Side-chain swaps in a minibinder against the tail terminator protein

The target is the tail terminator protein: MSASLLLIELKQFLENVFEHVGVGDDNESLKIHLGWLPQTKAPSPGSGPAKQPDSDFPYLIIRALDGVEEEDNGKVTIRMLVGVQAKEENGYVEILSLIEKTKQALLKTGIIGGKFEIERPVKWKLFEEQPYPEWVGEILTTWTVPAILREVVFD

The starting minibinder is: GEEEAKEELKKWSREDMIAWVVKLSFVFTRNEFIETGLVYLQHKMKKELRKKLEKMSMDELIDKYMELVKEIEEAEAQ

Computed backbone of the complex, before any changes:
Amino acid sequence: MSASLLLIELKQFLENVFEHVGVGDDNESLKIHLGWLPQTKAPSPGSGPAKQPDSDFPYLIIRALDGVEEEDNGKVTIRMLVGVQAKEENGYVEILSLIEKTKQALLKTGIIGGKFEIERPVKWKLFEEQPYPEWVGEILTTWTVPAILREVVFD
Amino acid sequence: GEEEAKEELKKWSREDMIAWVVKLSFVFTRNEFIETGLVYLQHKMKKELRKKLEKMSMDELIDKYMELVKEIEEAEAQ
Repeated sequence: MSASLLLIELKQFLENVFEHVGVGDDNESLKIHLGWLPQTKAPSPGSGPAKQPDSDFPYLIIRALDGVEEEDNGKVTIRMLVGVQAKEENGYVEILSLIEKTKQALLKTGIIGGKFEIERPVKWKLFEEQPYPEWVGEILTTWTVPAILREVVFD
Repeated sequence: GEEEAKEELKKWSREDMIAWVVKLSFVFTRNEFIETGLVYLQHKMKKELRKKLEKMSMDELIDKYMELVKEIEEAEAQ
């Protein structure tokens, strides 16, 4: 429950951060998803000739990895998978800029939803092999979430 | 029916049919490639598939498209 609310708040926060920000060669809007890329819907033959399918890029996928409940709070690990399309020499910089903007926005706000606090360190990486002209990376974050209070049982 | 669907698909450009066959061929696995950091491998697999599709007739591409749609619909019905 706390993890699901964190994911919803995080998606909304990042949507606001990127609302007027173009990403990649075509200055496209960043597609932000919880968990997975959305299911592709095949065009019906009766809808007339289809156009090219939409690209999955650019994307930011927010995924909860694990959590732990501690005495005073909980911790949730959030993995963000990012991807951009950039055909020119600037593709390396484009994926790094996406990672940096995300990281800076999260660290500058510090608290999301009034109760979810990002912890340091924040880790990021680019994957060893890059699918030019697509560029992919990840950001790994840990969040402090409110403690689960003990329920009082009456007999 | 199936014959009507194939007649409508014949109106698609060959390029759009190939693009959709490629897209739909990876619909069940694309998230796995993303989460494992193997997007490069998926990209290579898409390129190889596209090369094969570019050698097919439009009728063969349409048959492939219909197969993929059926598989996706069956998976969604579960």

All structures and binding effects here come from computation, with none measured in the laboratory.

1. We begin with four swaps in the binder: A to G at position 19, G to A at 37, Y to S at 65 and E to V at 76. The mutant ranks far lower than its parent, the starting design, and cannot be placed reliably on the target. In the parent, A19 rests against target P53, G37 grazes F127, Y65 hydrogen-bonds to the P43 backbone and E76 to Q39. Losing those bonds or loosening a helix with glycine could hurt, but we cannot separate the causes.

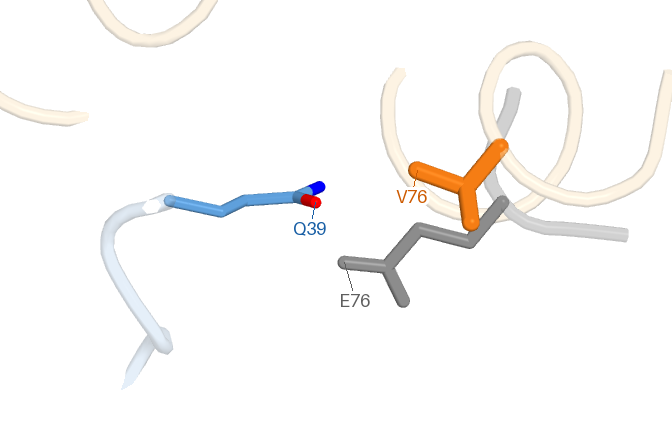
E to V at position 76 near target Q39, with the mutant overlaid on the parent's pose, the old side chain gray, the new one orange and target residues blue. The close-ups each come from a single predicted structure, whose polar contacts are dashed; the text counts only contacts that most of the models share.

2. With R to Y at position 30, in helix 3, predicted affinity is lower. R30 hydrogen-bonds to target T40 and the P38 backbone and forms a salt bridge with D56. Tyrosine gives these up, lying against W36 and L37 and bonding to the L37 backbone, while binder N31 and I34 lose L37. The ring seems a poor substitute for arginine's polar network.

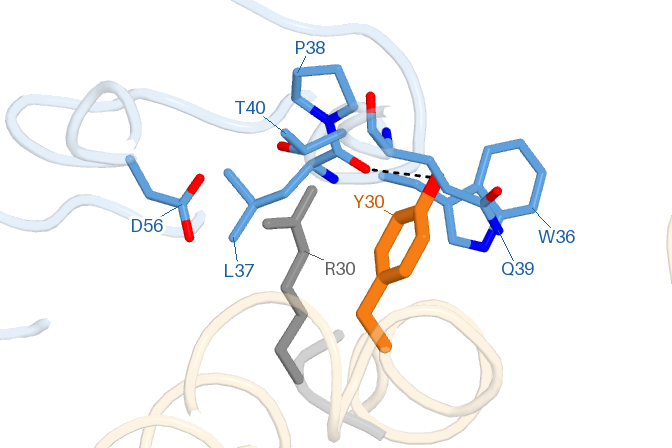
R to Y at position 30, with target W36, L37, P38, T40 and D56.

3. Next come K to R at position 23, T to Q at 36, H to K at 43 and E to Q at 76. This mutant ranks higher and becomes the parent. R23 keeps lysine's links to target P53, D54 and D56 and adds a hydrogen bond to T40. K43 stays against P131 and gains a salt bridge with E134. Q76 still bonds to Q39, and position 36 makes no lasting contact. The added polar links may explain the gain, though no swap is tested alone.

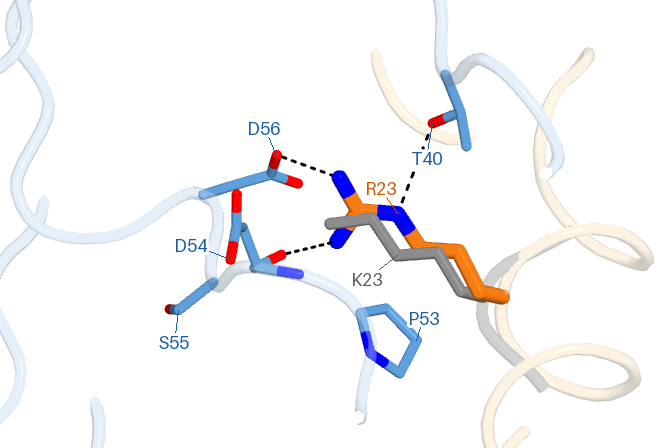
K to R at position 23, with target T40, P53, D54 and D56.

4. R to W at position 23, in helix 2, leaves the ranking about level, so we keep arginine. Tryptophan lies against target T40 and P53 but drops the hydrogen bonds and the D56 salt bridge. Its broad surface may make up for them.

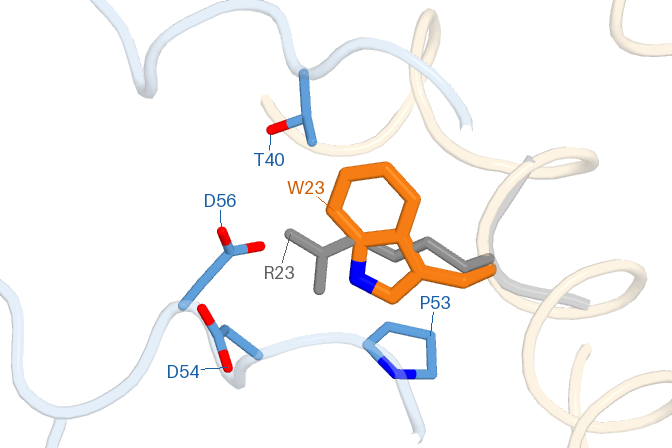
R to W at position 23, with target T40, P53, D54 and D56.

5. Now take E to D at position 8, L to V at 9, Y to G at 40 and Y to E at 65. The mutant scores far below the parent, with no dependable binding arrangement. Binder E8 and L9 normally meet target P45, Y40 covers E129, Q130 and P131, and Y65 bonds to the P43 backbone. Shrinking all of them plausibly strips support from both target loops.

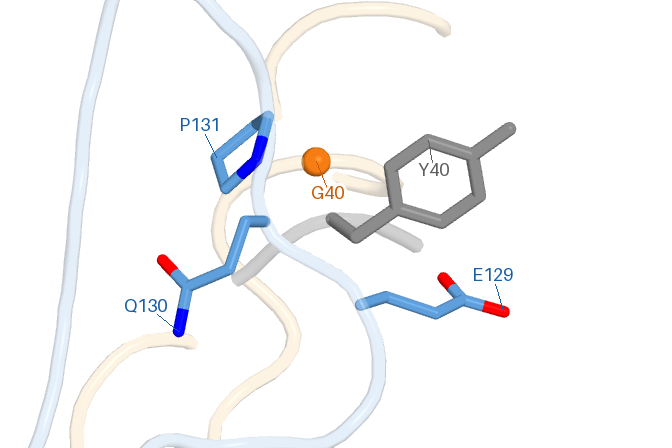
Y to G at position 40, with target E129, Q130 and P131.

6. A to N at position 19, in helix 2, is expected to give a weaker binder. Asparagine keeps alanine's contact with target P53 and adds a hydrogen bond to Q52. Nearby, however, binder W12 loses A50 and D16 trades K51 for P49. The larger side chain may disturb the fit of this loop.

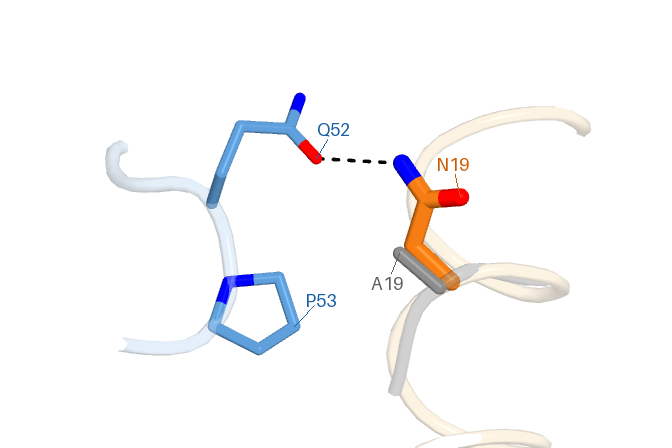
A to N at position 19, with target Q52 and P53.

7. Pairing L to V at position 9 with K to Y at 43 makes predicted affinity far lower, and the docking becomes uncertain. Valine shortens the side chain facing target P45, and tyrosine cannot form lysine's salt bridge with E134. Either could matter. V9 also appears in mutant 5, but never alone.

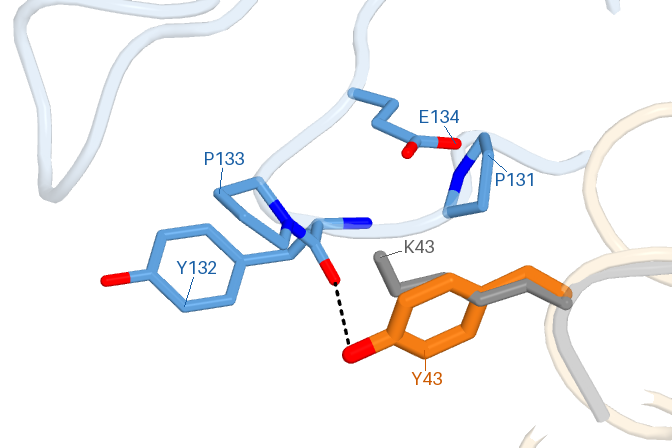
K to Y at position 43, with target P131 and E134.

8. W to Y at position 20, together with R to K at 30, ranks far lower. K30 retains arginine's partners. Y20 keeps target P43 but leaves P53 for P49, and its hydrogen bond moves from the backbone of K51 to that of A50. Binder W12 and D16 shift as in mutant 6. That points toward the lost tryptophan, although lysine may contribute.

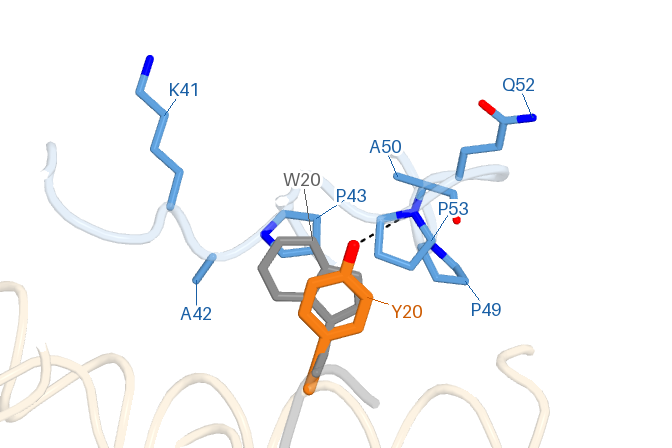
W to Y at position 20, with target P43, P49, A50 and P53.

9. For Y to W at position 40, in helix 4, predicted affinity is essentially unchanged. Tryptophan still covers target E129 and P131, losing Q130. Either aromatic ring appears to serve, and tyrosine stays.

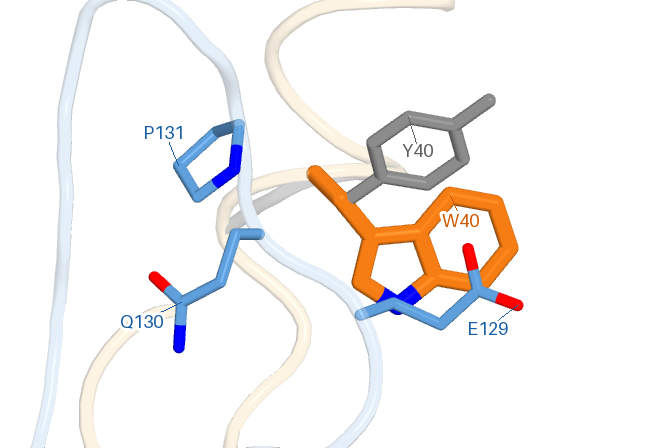
Y to W at position 40, with target E129, Q130 and P131.

10. D to N at position 16, in helix 2, scores above the parent and is carried forward. Aspartate touches target K51 and hydrogen-bonds to Q52. Asparagine keeps that bond, lies against Q52 instead of K51 and adds a bond to the A50 backbone. The likely reason is that its amide can donate a hydrogen to a backbone carbonyl, which charged aspartate cannot.

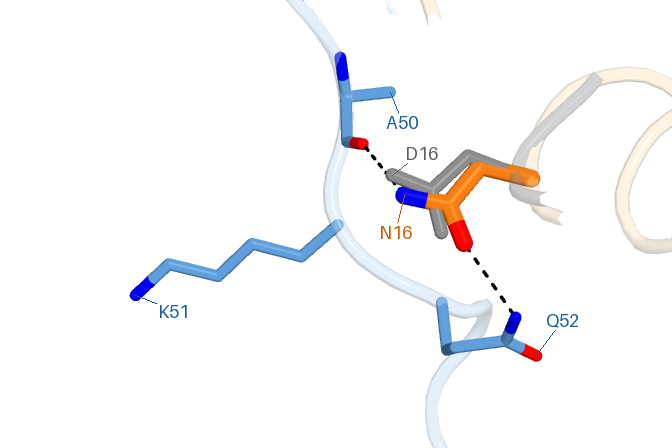
D to N at position 16, with target A50, K51 and Q52.

11. V to A at position 27 and Q to M at 42 yield what is expected to be a stronger binder, our new parent. In the loop after helix 2, V27 only brushes target Q39 and T40, whereas A27 settles against T40. Position 42 has no persistent target contact either way, and binder W12 and R23 lose their bonds to G48 and T40. A closer fit at 27 may help, but the contacts do not fully explain the gain.

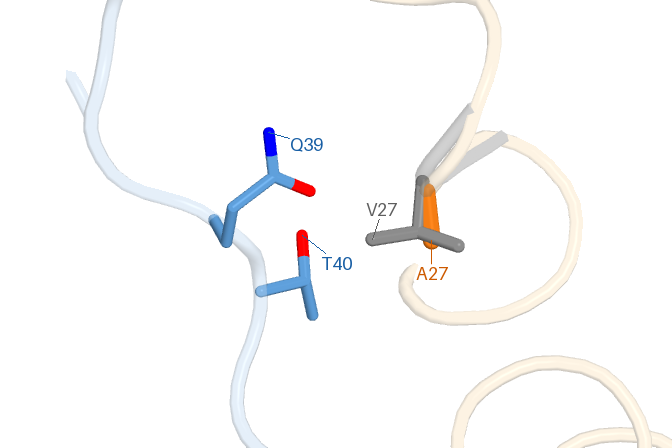
V to A at position 27, with target Q39 and T40.

12. M to Q at position 45, in helix 4, scores about even with the parent. Neither side chain engages the target consistently, which may be why it matters so little. Methionine remains.

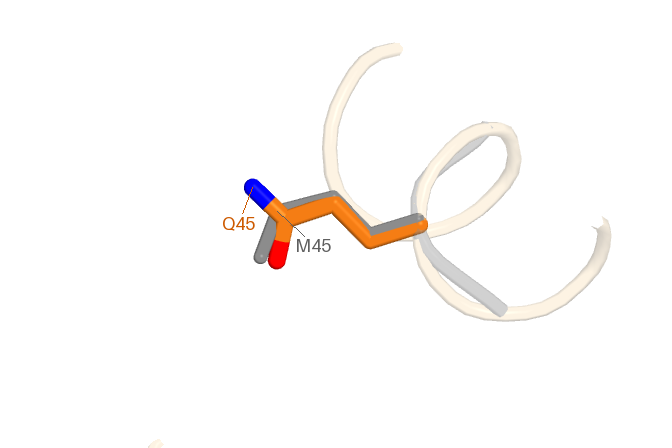
M to Q at position 45, with no target residue near enough to draw.

13. With E to A at position 8 and M to L at 17, the ranking holds roughly steady, and neither swap is kept. Alanine in helix 1 still touches target P45, as glutamate does, while position 17 stays clear of the interface.

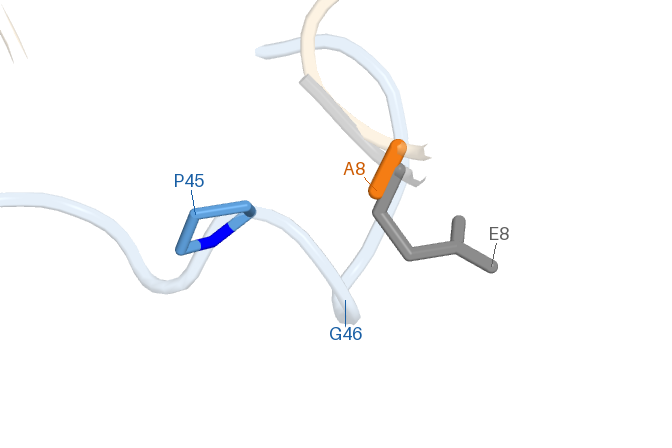
E to A at position 8, with target P45 and G46.

14. Here we combine E to D at position 15, N to P at 31, V to T at 39 and V to Q at 69. Predicted affinity is far lower. P31 keeps target W36 but loses L37, including asparagine's backbone hydrogen bond, and proline may strain helix 3. The more polar T39 keeps P131 but loses V136, and binder K43 loses its E134 salt bridge. Position 15 remains marginal, while Q69 draws closer to A42. New backbone bonds elsewhere apparently cannot compensate, and the blame cannot be assigned to one swap.

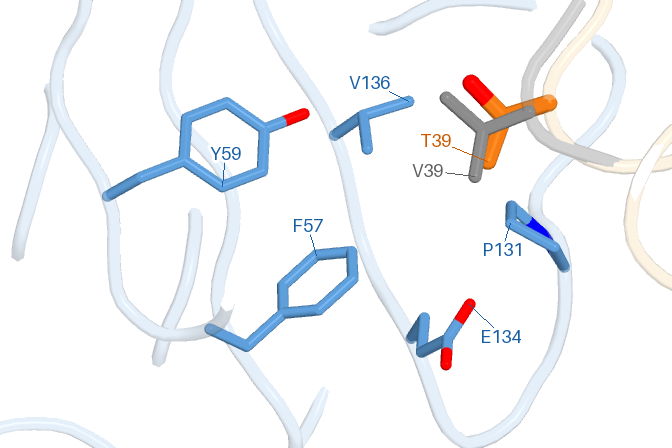
V to T at position 39, with target P131, E134 and V136.

15. E to A at position 8, now alone, ranks alongside the parent. The contact with target P45 survives, suggesting that it does not need glutamate's charge. The parent is retained.

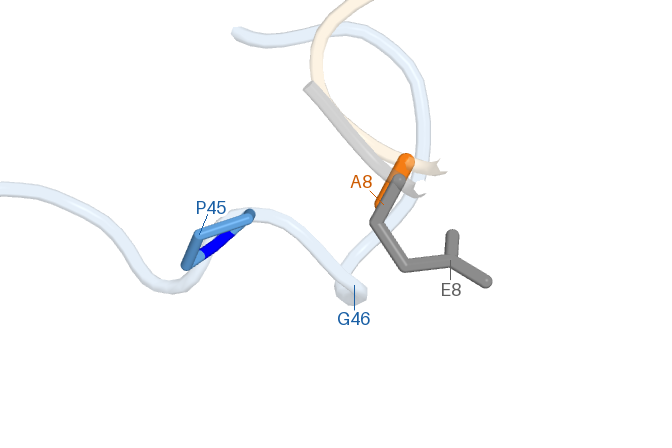
E to A at position 8 as a single swap, with target P45 and G46.

16. Combining E to A at position 8 with I to V at 34 makes little difference to predicted affinity, and neither is adopted. A8 again meets target P45. In helix 3, I34 reaches L37, Y59 and L81, while valine keeps only Y59. This hydrophobic patch seems to tolerate a slightly smaller side chain.

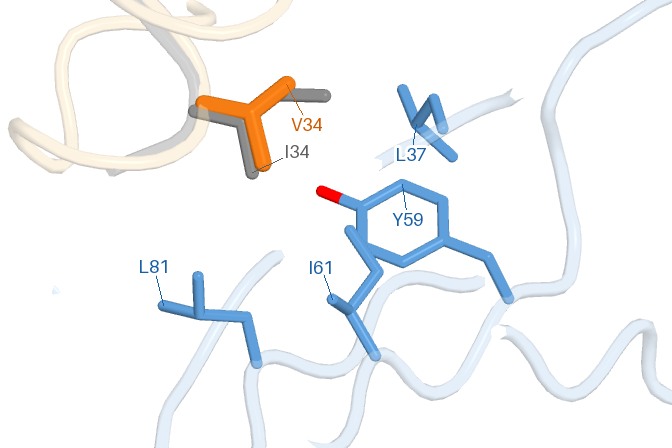
I to V at position 34, with target L37, Y59, I61 and L81.

17. Consider R to A at position 23, R to Y at 30, I to M at 34 and E to Q at 35. The mutant is expected to be a far weaker binder. Both arginines' salt bridges to target D56 disappear, although Y30 hydrogen-bonds to it. M34 loses L81, and Q35 touches R63 without glutamate's salt bridge or the backbone bond to R79. Y30 already ranks lower alone, and the other lost charge pairs may deepen the drop.

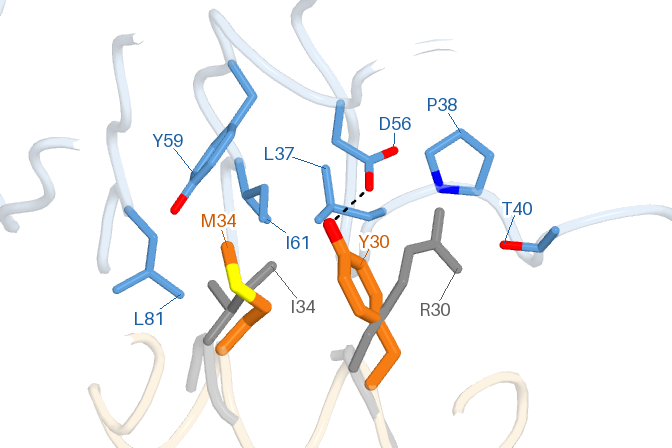
I to M at position 34 and R to Y at 30, with target L37, T40, D56, Y59 and L81.

The best design is mutant 11, which carries the swaps from mutants 3, 10 and 11 and ranks far higher than the start, with a confidently predicted interface: GEEEAKEELKKWSRENMIAWVVRLSFAFTRNEFIEQGLVYLMKKMKKELRKKLEKMSMDELIDKYMELVKEIEEAQAQ

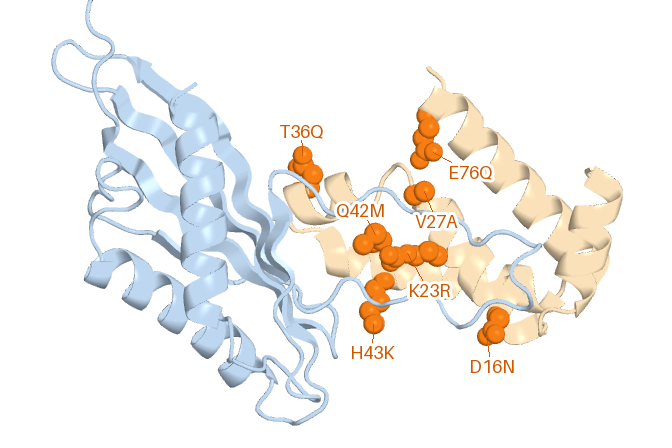
The final complex, with the target pale blue, the binder pale orange and side chains that differ from the start as orange spheres.

So what does this target want? Along its proline-rich loop, the predictions favor broad rings and a close fit: binder L9 against P45, W12 and W20 around P43, and Y65 bonded to that residue's backbone. They prefer an amide at 16 for A50 and Q52, and alanine at 19 and perhaps 27.

The clearest polar preference is R30, which links target P38, T40 and D56. The best design also pairs R23 with D56, E35 with R63 and K43 with E134, although tryptophan serves about as well at 23. N31 holds the L37 backbone, isoleucine or valine at 34 meets Y59, and V39 and an aromatic residue at 40 cover P131. Positions 8, 17 and 45 tolerate the swaps tried.

The predictions argue against tyrosine at 30 and asparagine at 19. On the less direct evidence of combined swaps, they also discourage shrinking L9, W20, Y40 or Y65, putting proline at 31 and removing several salt bridges at once.